# A nanobody against a Paenibacillaceae YmaF family protein

This site on the YmaF family protein mixes aromatic and aliphatic side chains with exposed backbone and an aspartate, spread across strands and loops. A binder must cover the greasy surface while satisfying the polar groups among it.

Target sequence: MLSPKPIDRYGSPSHAHYARVVSSMQLGHLHKIDFFTYPVNGSGSDGHFHDYQGVTRVASYDGQVHFHRFYGITGPAIALPDGSHYHRFSGNVDDEPFSFEGGSYKTVLTIPRHMHFYSGVTGSGLGYEPSGW

Starting nanobody: QVQLVETGGGLVQAGGSLRLSCAASGNSLSSYKFGWFRQAPGKQRELVAAIISSSNTNYADSVKGRFTISRDNTKGSVYLQMNSLKPEDTAVYYCAAASKPGPIYEAEYWGRGTQVTVSS

A model of the two together, with the target as the first chain:
């Protein structure tokens, strides 16, 4: 039995979205979170999703700076009357606090493991080919 | 490295329920996110529901409020509870796994699928 065929969305334009939110408060601090999604060939009416990942911006706990990794999948496309669309998203960041040292992530052992919740909506689609190309 | 086996499909009358199970086996399953896709004859395969963690799930509009995706890390299983089934839910349902940083539409591992048929 052959594997299922790949998803074929070639007739829909490729695009991504930008998002910026602030996480919940935990241990007396919060993190700013921003990302671009992975691109998808899709339209506002087809219910497509976007994957995303990144690291939070840094914040301090007890005088020590750290960040968290995060990754997720948006909800389905939500069409707007002007022909654009956006996506809802939510999740928790990874609970391990990191700093960046010597080209790699290093766990900050003096900060207890903790999570931050985040939720929001993306902006409109980005990276479409210009009209007439 | 990951194998996925779907069970729980079958014939059901409209308004009924089914629970699909995806048995996942392999190394480092916690590093994966999962999705249920479906494909009806002559249609493109679509993502129905996705789960990264118990608190990070998403659904297609056509199934929101009727379907619930869940994951039992102890058993290595992913489930799709399908309630209030409609004839348009008739399709082959596939379980898929992707590494968490990767795109779900390009999932590395797929099950062979299970048929769901909803009669009117």
């Amino acid at each position: 039995m052959l594997s299922p065929k790949p998803i074929d969305r070639y007739g829909s334009p490729s695009h991504a979205h930008y998002a910026r939110v602030v996480s919940s408060m935990q241990l007396g601090h919060l993190h700013k979170i921003d990302f671009f999604t992975y691109p998808v060939n899709g339209s506002g009416s087809d219910g497509h999703f976007h994957d995303y990942q990144g690291v939070t911006r840094v914040a301090s706990y007890d005088g020590q700076v750290h960040f968290h990794r995060f990754y997720g999948i948006t909800g389905p496309a939500i069409a707007l009357p002007d022909g654009s669309h956006y996506h809802r998203f939510s999740g928790n960041v990874d609970d391990e606090p990191f700093s960046f040292e010597g080209g790699s992530y290093k766990t900050v052992l003096t900060i207890p493991r903790h999570m931050h919740f985040y939720s929001g909506v993306t902006g409109s689609g980005l990276g479409y080919e210009p009209s007439g190309w | 490295q990951v194998q996925l086996v779907e069970t729980g499909g079958g014939l059901v009358q409209a308004g009924g329920s089914l629970r699909l199970s995806c048995a996942a086996s392999g190394n480092s399953l916690s590093s994966y996110k999962f999705g249920w896709f479906r494909q009806a004859p002559g249609k493109q395969r679509e993502l129905v529901a996705a789960i990264i963690s118990s608190s990070n799930t998403n659904y297609a509009d056509s199934v929101k409020g009727r379907f619930t995706i869940s994951r039992d890390n102890t058993k290595g299983s992913v489930y799709l509870q399908m309630n209030s089934l409609k004839p348009e839910d008739t399709a082959v349902y596939y379980c898929a796994a992707a590494s968490k940083p990767g795109p779900i539409y390009e999932a590395e591992y797929w099950g062979r699928g299970t048929q769901v048929t909803v009669s009117s």

All structures and binding effects here are inferred by computation, not observed. Numbering runs sequentially along each chain, not by an antibody scheme. Each candidate is compared with its parent, the best design so far. Replaced residues always belong to the binder, and the partners they touch to the target.

## CDR3 and its neighbours

The first candidate is p.Lys33Arg/p.Pro101Ser/p.Tyr105Phe. Lys33 forms a salt bridge with target Asp51 and rests on Ile73, while Pro101 makes a backbone hydrogen bond to Tyr38. Tyr105 lies against Ile7, Val40 and Phe49, and hydrogen-bonds to the Phe49 backbone. In the model, the trio appears to leave the binder far worse at binding. No reliable pose emerges, and any of the three could be responsible.

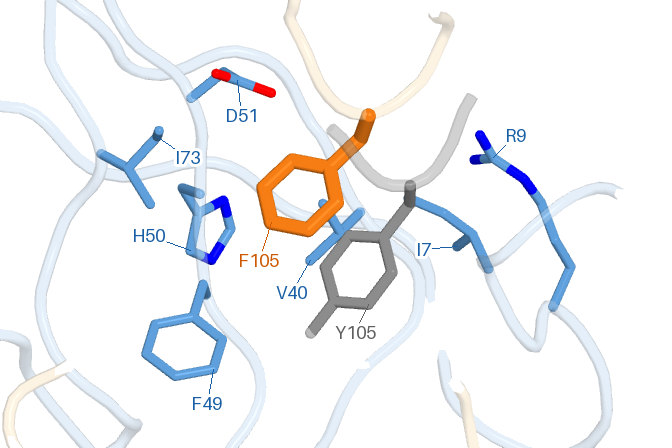
The p.Tyr105Phe replacement near Ile7, Val40 and Phe49, with the old side chain gray, the new one orange and target residues blue. Dashes in these pictures mark polar contacts in a single prediction; only those that persist from model to model count as bonds in the text.

In p.Asn56Leu/p.Lys100Ala/p.Tyr105Trp, Tyr105 changes along with Asn56, which grazes the target strands, and Lys100, which leans on Tyr71. Swapping these in is predicted to give a weaker binder. The pose shifts: Leu56 meets Arg69, Phe70 and Tyr71, while Trp105 loses Ile7 and the Phe49 hydrogen bond. Framework contacts with target Ile7 and Asp8 also disappear, perhaps displaced by the larger ring.

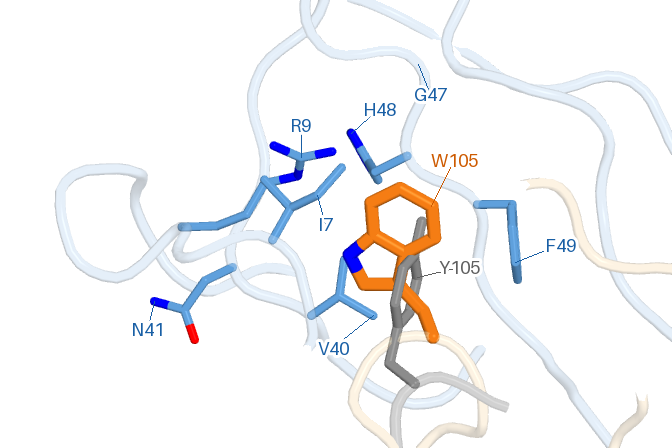
The p.Tyr105Trp replacement near Val40, Gly47, His48 and Phe49.

Next, p.Lys33His/p.Pro101Asn/p.Ile104Tyr alters the salt-bridging lysine, the proline at Tyr38, and Ile104, which touches Asp51 and Ile73. The variant is expected to fall far short of the parent. Its placement is uncertain; histidine, shorter and mostly neutral, probably cannot sustain the bridge.

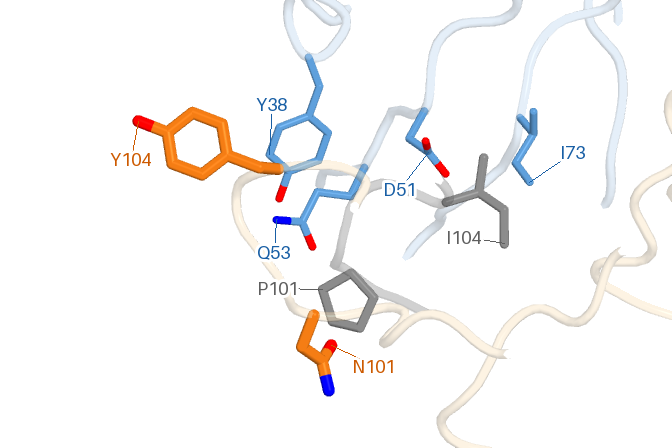
The p.Ile104Tyr/p.Pro101Asn replacements, overlaid on the parent's pose near Tyr38, Asp51 and Ile73.

Candidate p.Ala50Gln/p.Gly102His enlarges two residues that only brush Ile73 and Asp51, respectively. Relative to the parent, it seems to strongly disfavor the modelled complex. No dependable pose remains, possibly because glutamine crowds Ile73 with a polar group.

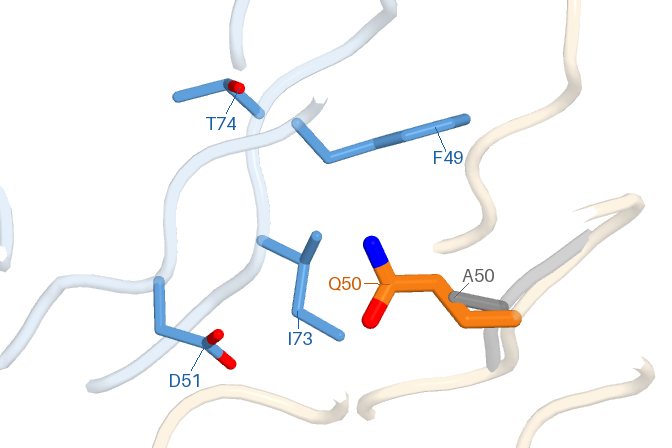
The p.Ala50Gln replacement, overlaid on the parent's pose near Phe49, Asp51 and Ile73.

With p.Lys100Arg/p.Pro101Gly/p.Tyr105Asn, the residues facing Tyr71, Tyr38 and the Ile7/Val40/Phe49 patch all change. Modelled binding appears worse. Arg100 finds no stable partner, and Gly101 only skims Tyr38. Asn105 keeps the Phe49 backbone bond and touches His48 but gives up the hydrophobic patch, a plausible cost.

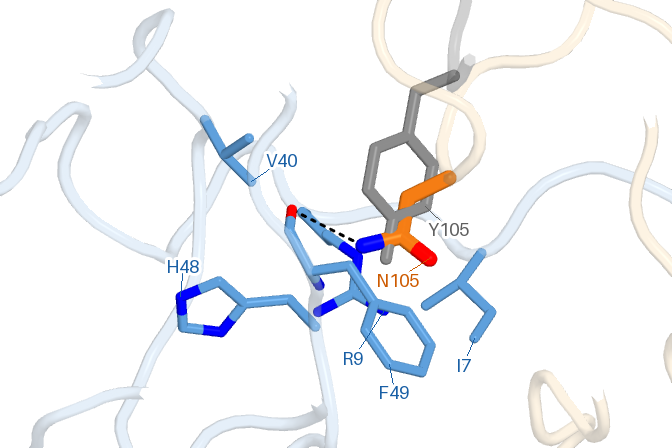
The p.Tyr105Asn replacement near Ile7, Val40, His48 and Phe49.

The pair p.Ile52Leu/p.Tyr105Phe moves the branch point of a side chain lying on Gly72 and Ile73, and removes the hydroxyl of the tyrosine beside Phe49. These swaps are predicted to make a much weaker binder. No pose is trustworthy, so either subtle change may matter.

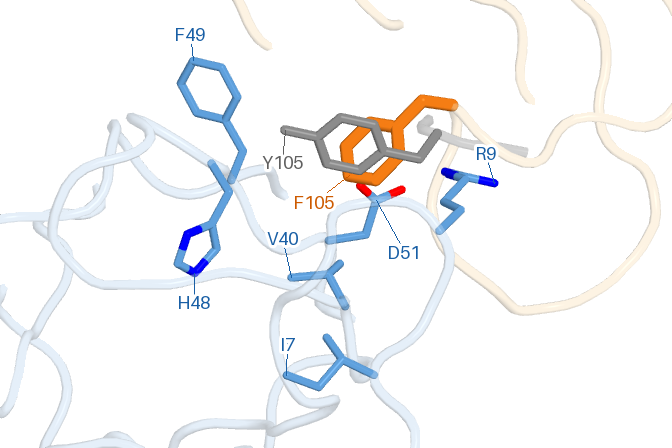
The p.Tyr105Phe replacement near Ile7, Val40, Phe49 and Asp51.

Candidate p.Tyr105Val changes only the tyrosine spanning Ile7, Val40 and Phe49. It is expected to bind far less well than the parent, and has no clear pose. This isolates the position: valine presumably lacks both the reach to cover the patch and a polar group for the backbone.

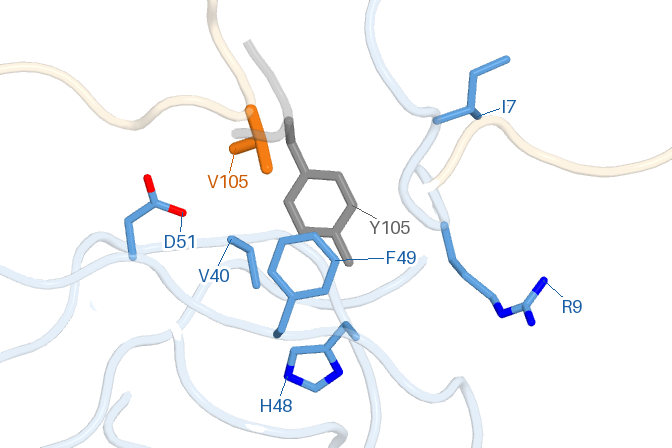
The p.Tyr105Val replacement near Ile7, Val40 and Phe49.

In p.Tyr59Leu/p.Tyr105Leu, the same tyrosine becomes leucine, as does Tyr59, which lightly touches Phe49 and Pro76. Predicted complex formation seems heavily disfavored. The model cannot settle on a pose, consistent with hydrophobicity alone being insufficient at 105, though the other replacement may contribute.

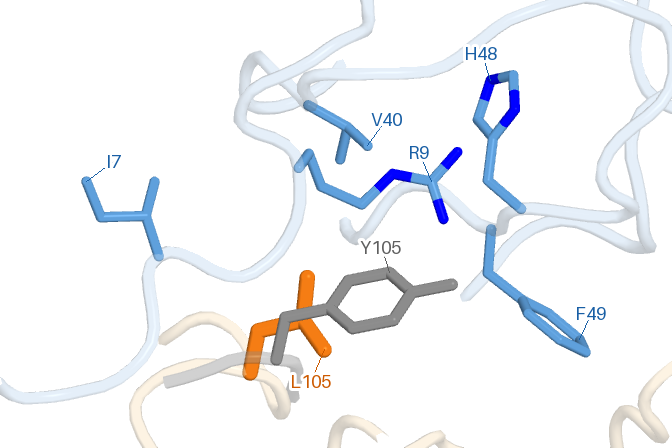
The p.Tyr105Leu replacement near Ile7, Val40 and Phe49.

## CDR2 and the CDR3 tip along the target strands

Candidate p.Ala50Ser/p.Tyr59Ile/p.Lys100Leu alters glancing contacts with Ile73, Phe49 and Pro76, plus the lysine on Tyr71. In the model, binding appears far worse. There is no convincing pose, and the parent's contacts do not explain so large a loss.

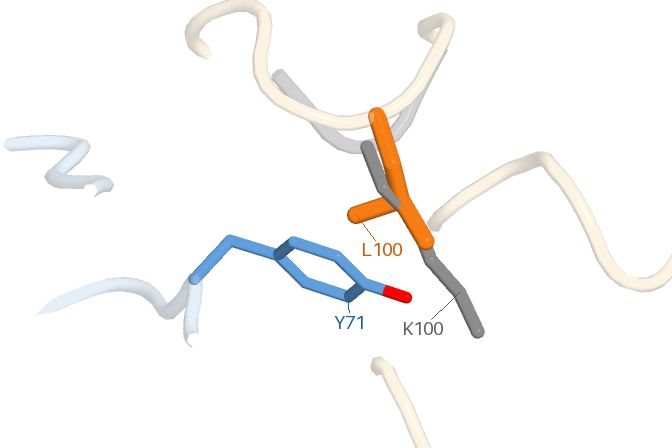
The p.Lys100Leu replacement, overlaid on the parent's pose beside Tyr71.

On its own, p.Ile52Gly deletes the side chain covering Gly72 and Ile73. The swap is predicted to yield a much weaker binder, with no reliable placement. Glycine likely leaves a gap over the strand and loosens CDR2.

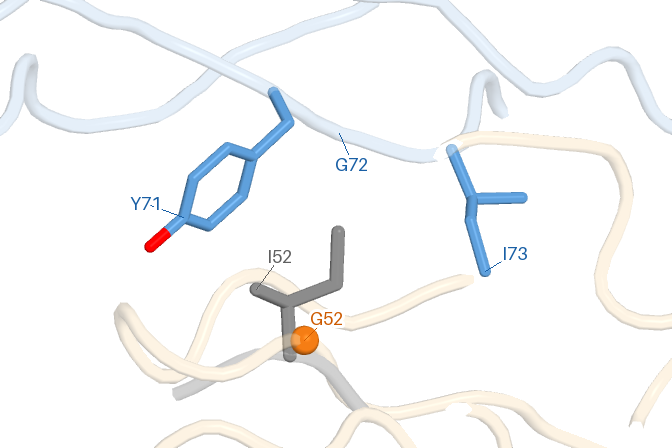
The p.Ile52Gly replacement, overlaid on the parent's pose near Tyr71, Gly72 and Ile73.

In p.Asn58Asp/p.Lys100Met/p.Gly102Arg, the residues beside Tyr71 and Asp51 change along with Asn58, which hydrogen-bonds to the backbone of Ile73 and Gly75. The variant is expected to trail the parent by a wide margin. Its pose is unresolved. Aspartate cannot donate hydrogen bonds as the amide does, which is one possible cause.

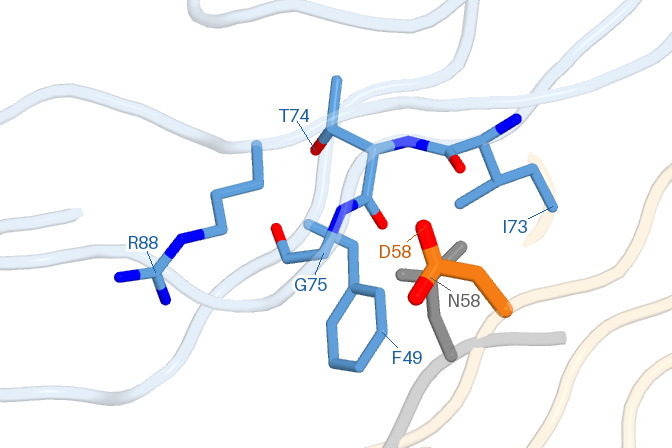
The p.Asn58Asp replacement near Phe49, Ile73, Thr74 and Gly75.

Candidate p.Gly102Arg/p.Pro103His/p.Ile104Arg rewrites three residues around Asp51: two skim it, while Ile104 bonds to it through the backbone and also rests on Ile73. This seems to strongly disfavor the predicted complex. No credible pose appears; the nearby acid may not compensate for putting a charge against Ile73.

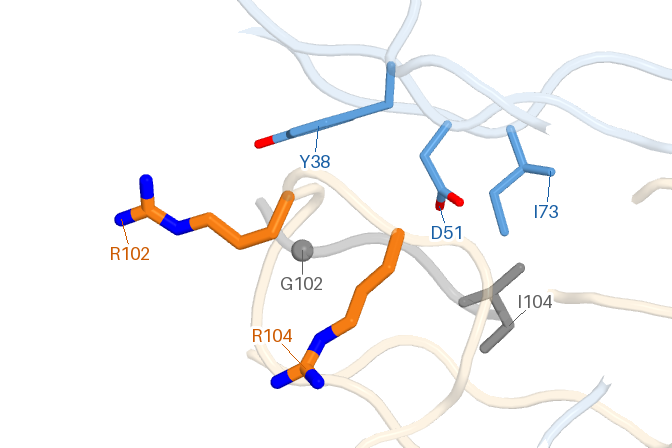
The p.Ile104Arg/p.Gly102Arg replacements, overlaid on the parent's pose near Tyr38, Asp51 and Ile73.

## The loop edges

The pair p.Ser54Gly/p.Gly102Leu changes a serine with no lasting target contact and the glycine skimming Asp51. In the model, it appears to leave the binder far better at binding, and it becomes the parent. Neither new residue adds a contact, but binder Asn56 now touches Gly91 and bonds to the Asn92 backbone, and binder Pro103 meets Tyr38. The loops may sit better, though neither replacement can be credited alone.

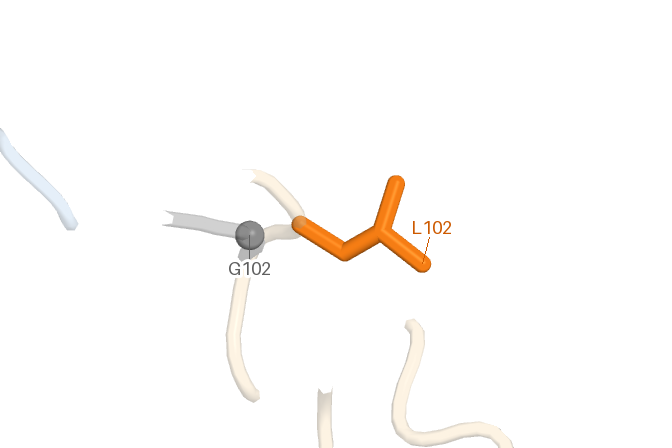
The p.Gly102Leu replacement, with no target residue close enough to draw.

Candidate p.Ala50Val/p.Pro101Tyr enlarges the alanine now resting on Ile73 and the proline bonded to Tyr38. It is predicted to be about as good a binder, so the parent stays. Both contacts persist and Tyr101 reaches Tyr71, but binder Ser55 and Asn56 lose hydrogen bonds to Asn92 and Tyr71, perhaps cancelling the gain.

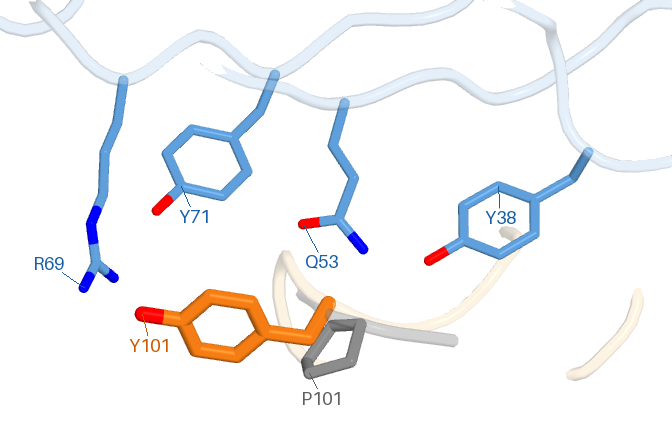
The p.Pro101Tyr replacement near Tyr38, Gln53, Arg69 and Tyr71.

The single replacement p.Ser53Thr affects a residue with no consistent target partner. The variant is expected to surpass the parent in binding, and is carried forward. Thr53 also stays clear of the target, so contacts offer no explanation; its branching might steady CDR2.

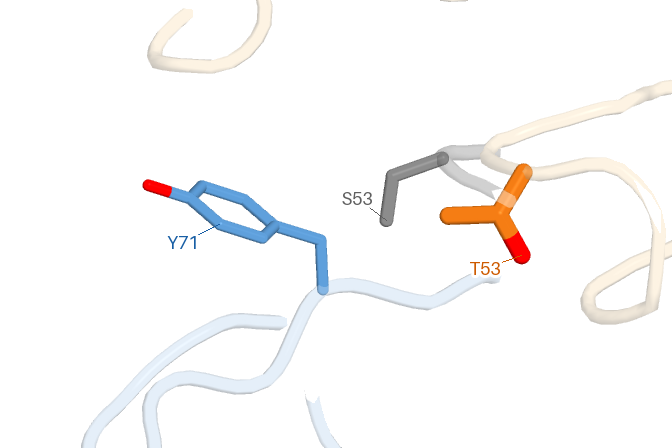
The p.Ser53Thr replacement with target Tyr71.

Next, p.Ile52Val/p.Leu102Gly trims the isoleucine now touching Tyr71, Gly72 and Ile73, and restores glycine beside Asp51. Modelled complex formation seems essentially unaffected, and the parent is retained. Val52 keeps all these partners, suggesting that a smaller β-branched residue suffices. Leu102 looks dispensable here.

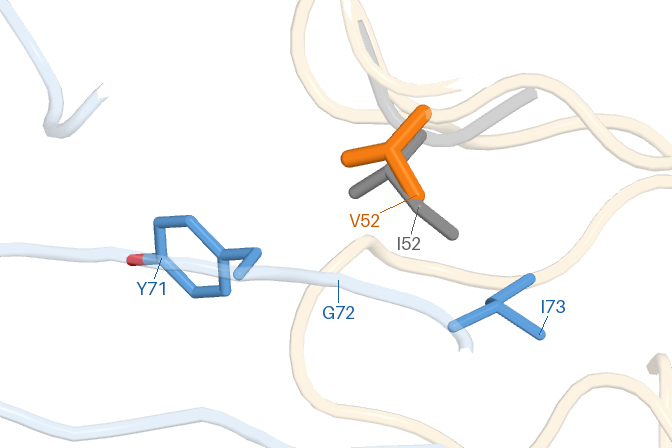
The p.Ile52Val replacement against Tyr71, Gly72 and Ile73.

Candidate p.Ile52Val/p.Leu102Gly/p.Pro103Arg repeats that pair and also replaces the proline lying on Tyr38 and Asp51. Predicted binding appears better, making this the new parent. Arg103 lies along Tyr38 and Pro39, and framework Phe37 regains target Ile7. Since the pair alone is neutral, arginine accounts for the gain in this background, probably through packing, as no salt bridge appears.

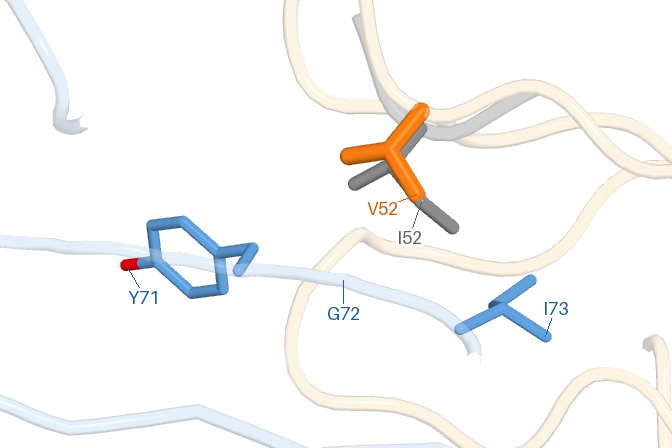
The p.Ile52Val replacement beside Tyr71, Gly72 and Ile73.

Candidate p.Lys33Gly/p.Tyr105Lys replaces the lysine paired with Asp51 and the tyrosine against Ile7, Arg9, Val40 and Phe49. The swaps are predicted to produce a far weaker binder and are not kept. No firm pose survives, plausibly because the salt bridge is gone and a positive charge faces hydrophobic residues and Arg9.

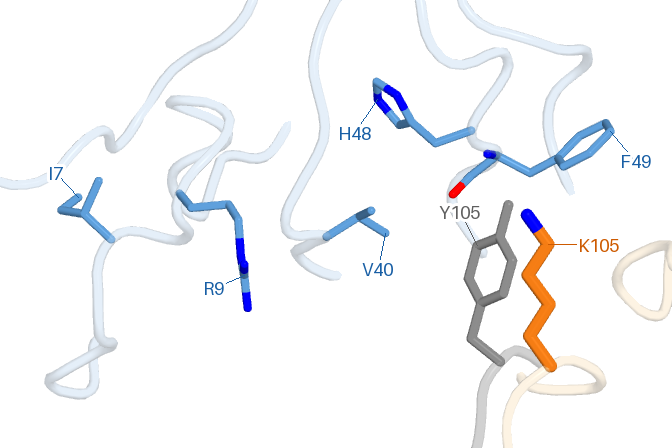
The p.Tyr105Lys replacement near Ile7, Arg9, Val40 and Phe49.

## What the target wants

The best design carries p.Ile52Val/p.Ser53Thr/p.Ser54Gly/p.Pro103Arg. It is predicted to bind far better than the start, with a confidently modelled interface.

Final sequence: QVQLVETGGGLVQAGGSLRLSCAASGNSLSSYKFGWFRQAPGKQRELVAAIVTGSNTNYADSVKGRFTISRDNTKGSVYLQMNSLKPEDTAVYYCAAASKPGRIYEAEYWGRGTQVTVSS

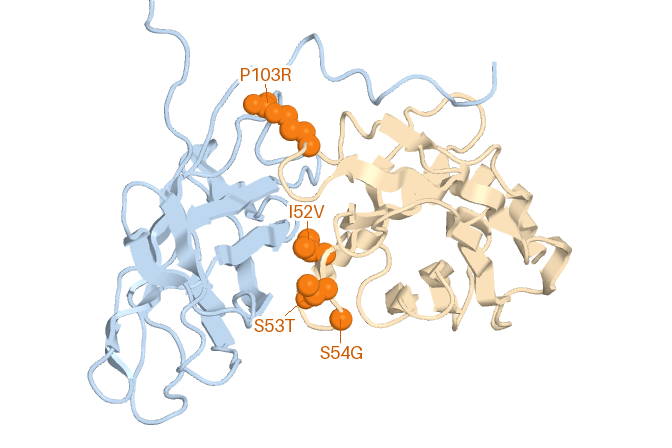
The final complex, with the target pale blue, the binder pale orange and side chains that differ from the start as orange spheres.

The predictions favor tyrosine at binder position 105, covering target Ile7, Val40 and Phe49 while bonding to backbone. Every candidate lacking it fares worse, although only valine is tested alone. At 52, they favor isoleucine or valine over the Tyr71–Ile73 strand, and argue against glycine.

They also support keeping Lys33 for Asp51, Asn58 for the Ile73 and Gly75 backbone, Ile104 for Ile73 and Lys100 for Tyr71, though these are only replaced in combination. The framework residues holding the target's N-terminal loop, Phe37, Arg45, Tyr94 and Trp110, remain untested.

The predicted gains come at the edges: Thr53, Gly54 (introduced with a leucine later removed) and Arg103 along target Tyr38 and Pro39. The models favor refining these loops while avoiding polar residues at 50, charge at 104 and loss of the Asp51 salt bridge, with each of those cautions resting on combined replacements.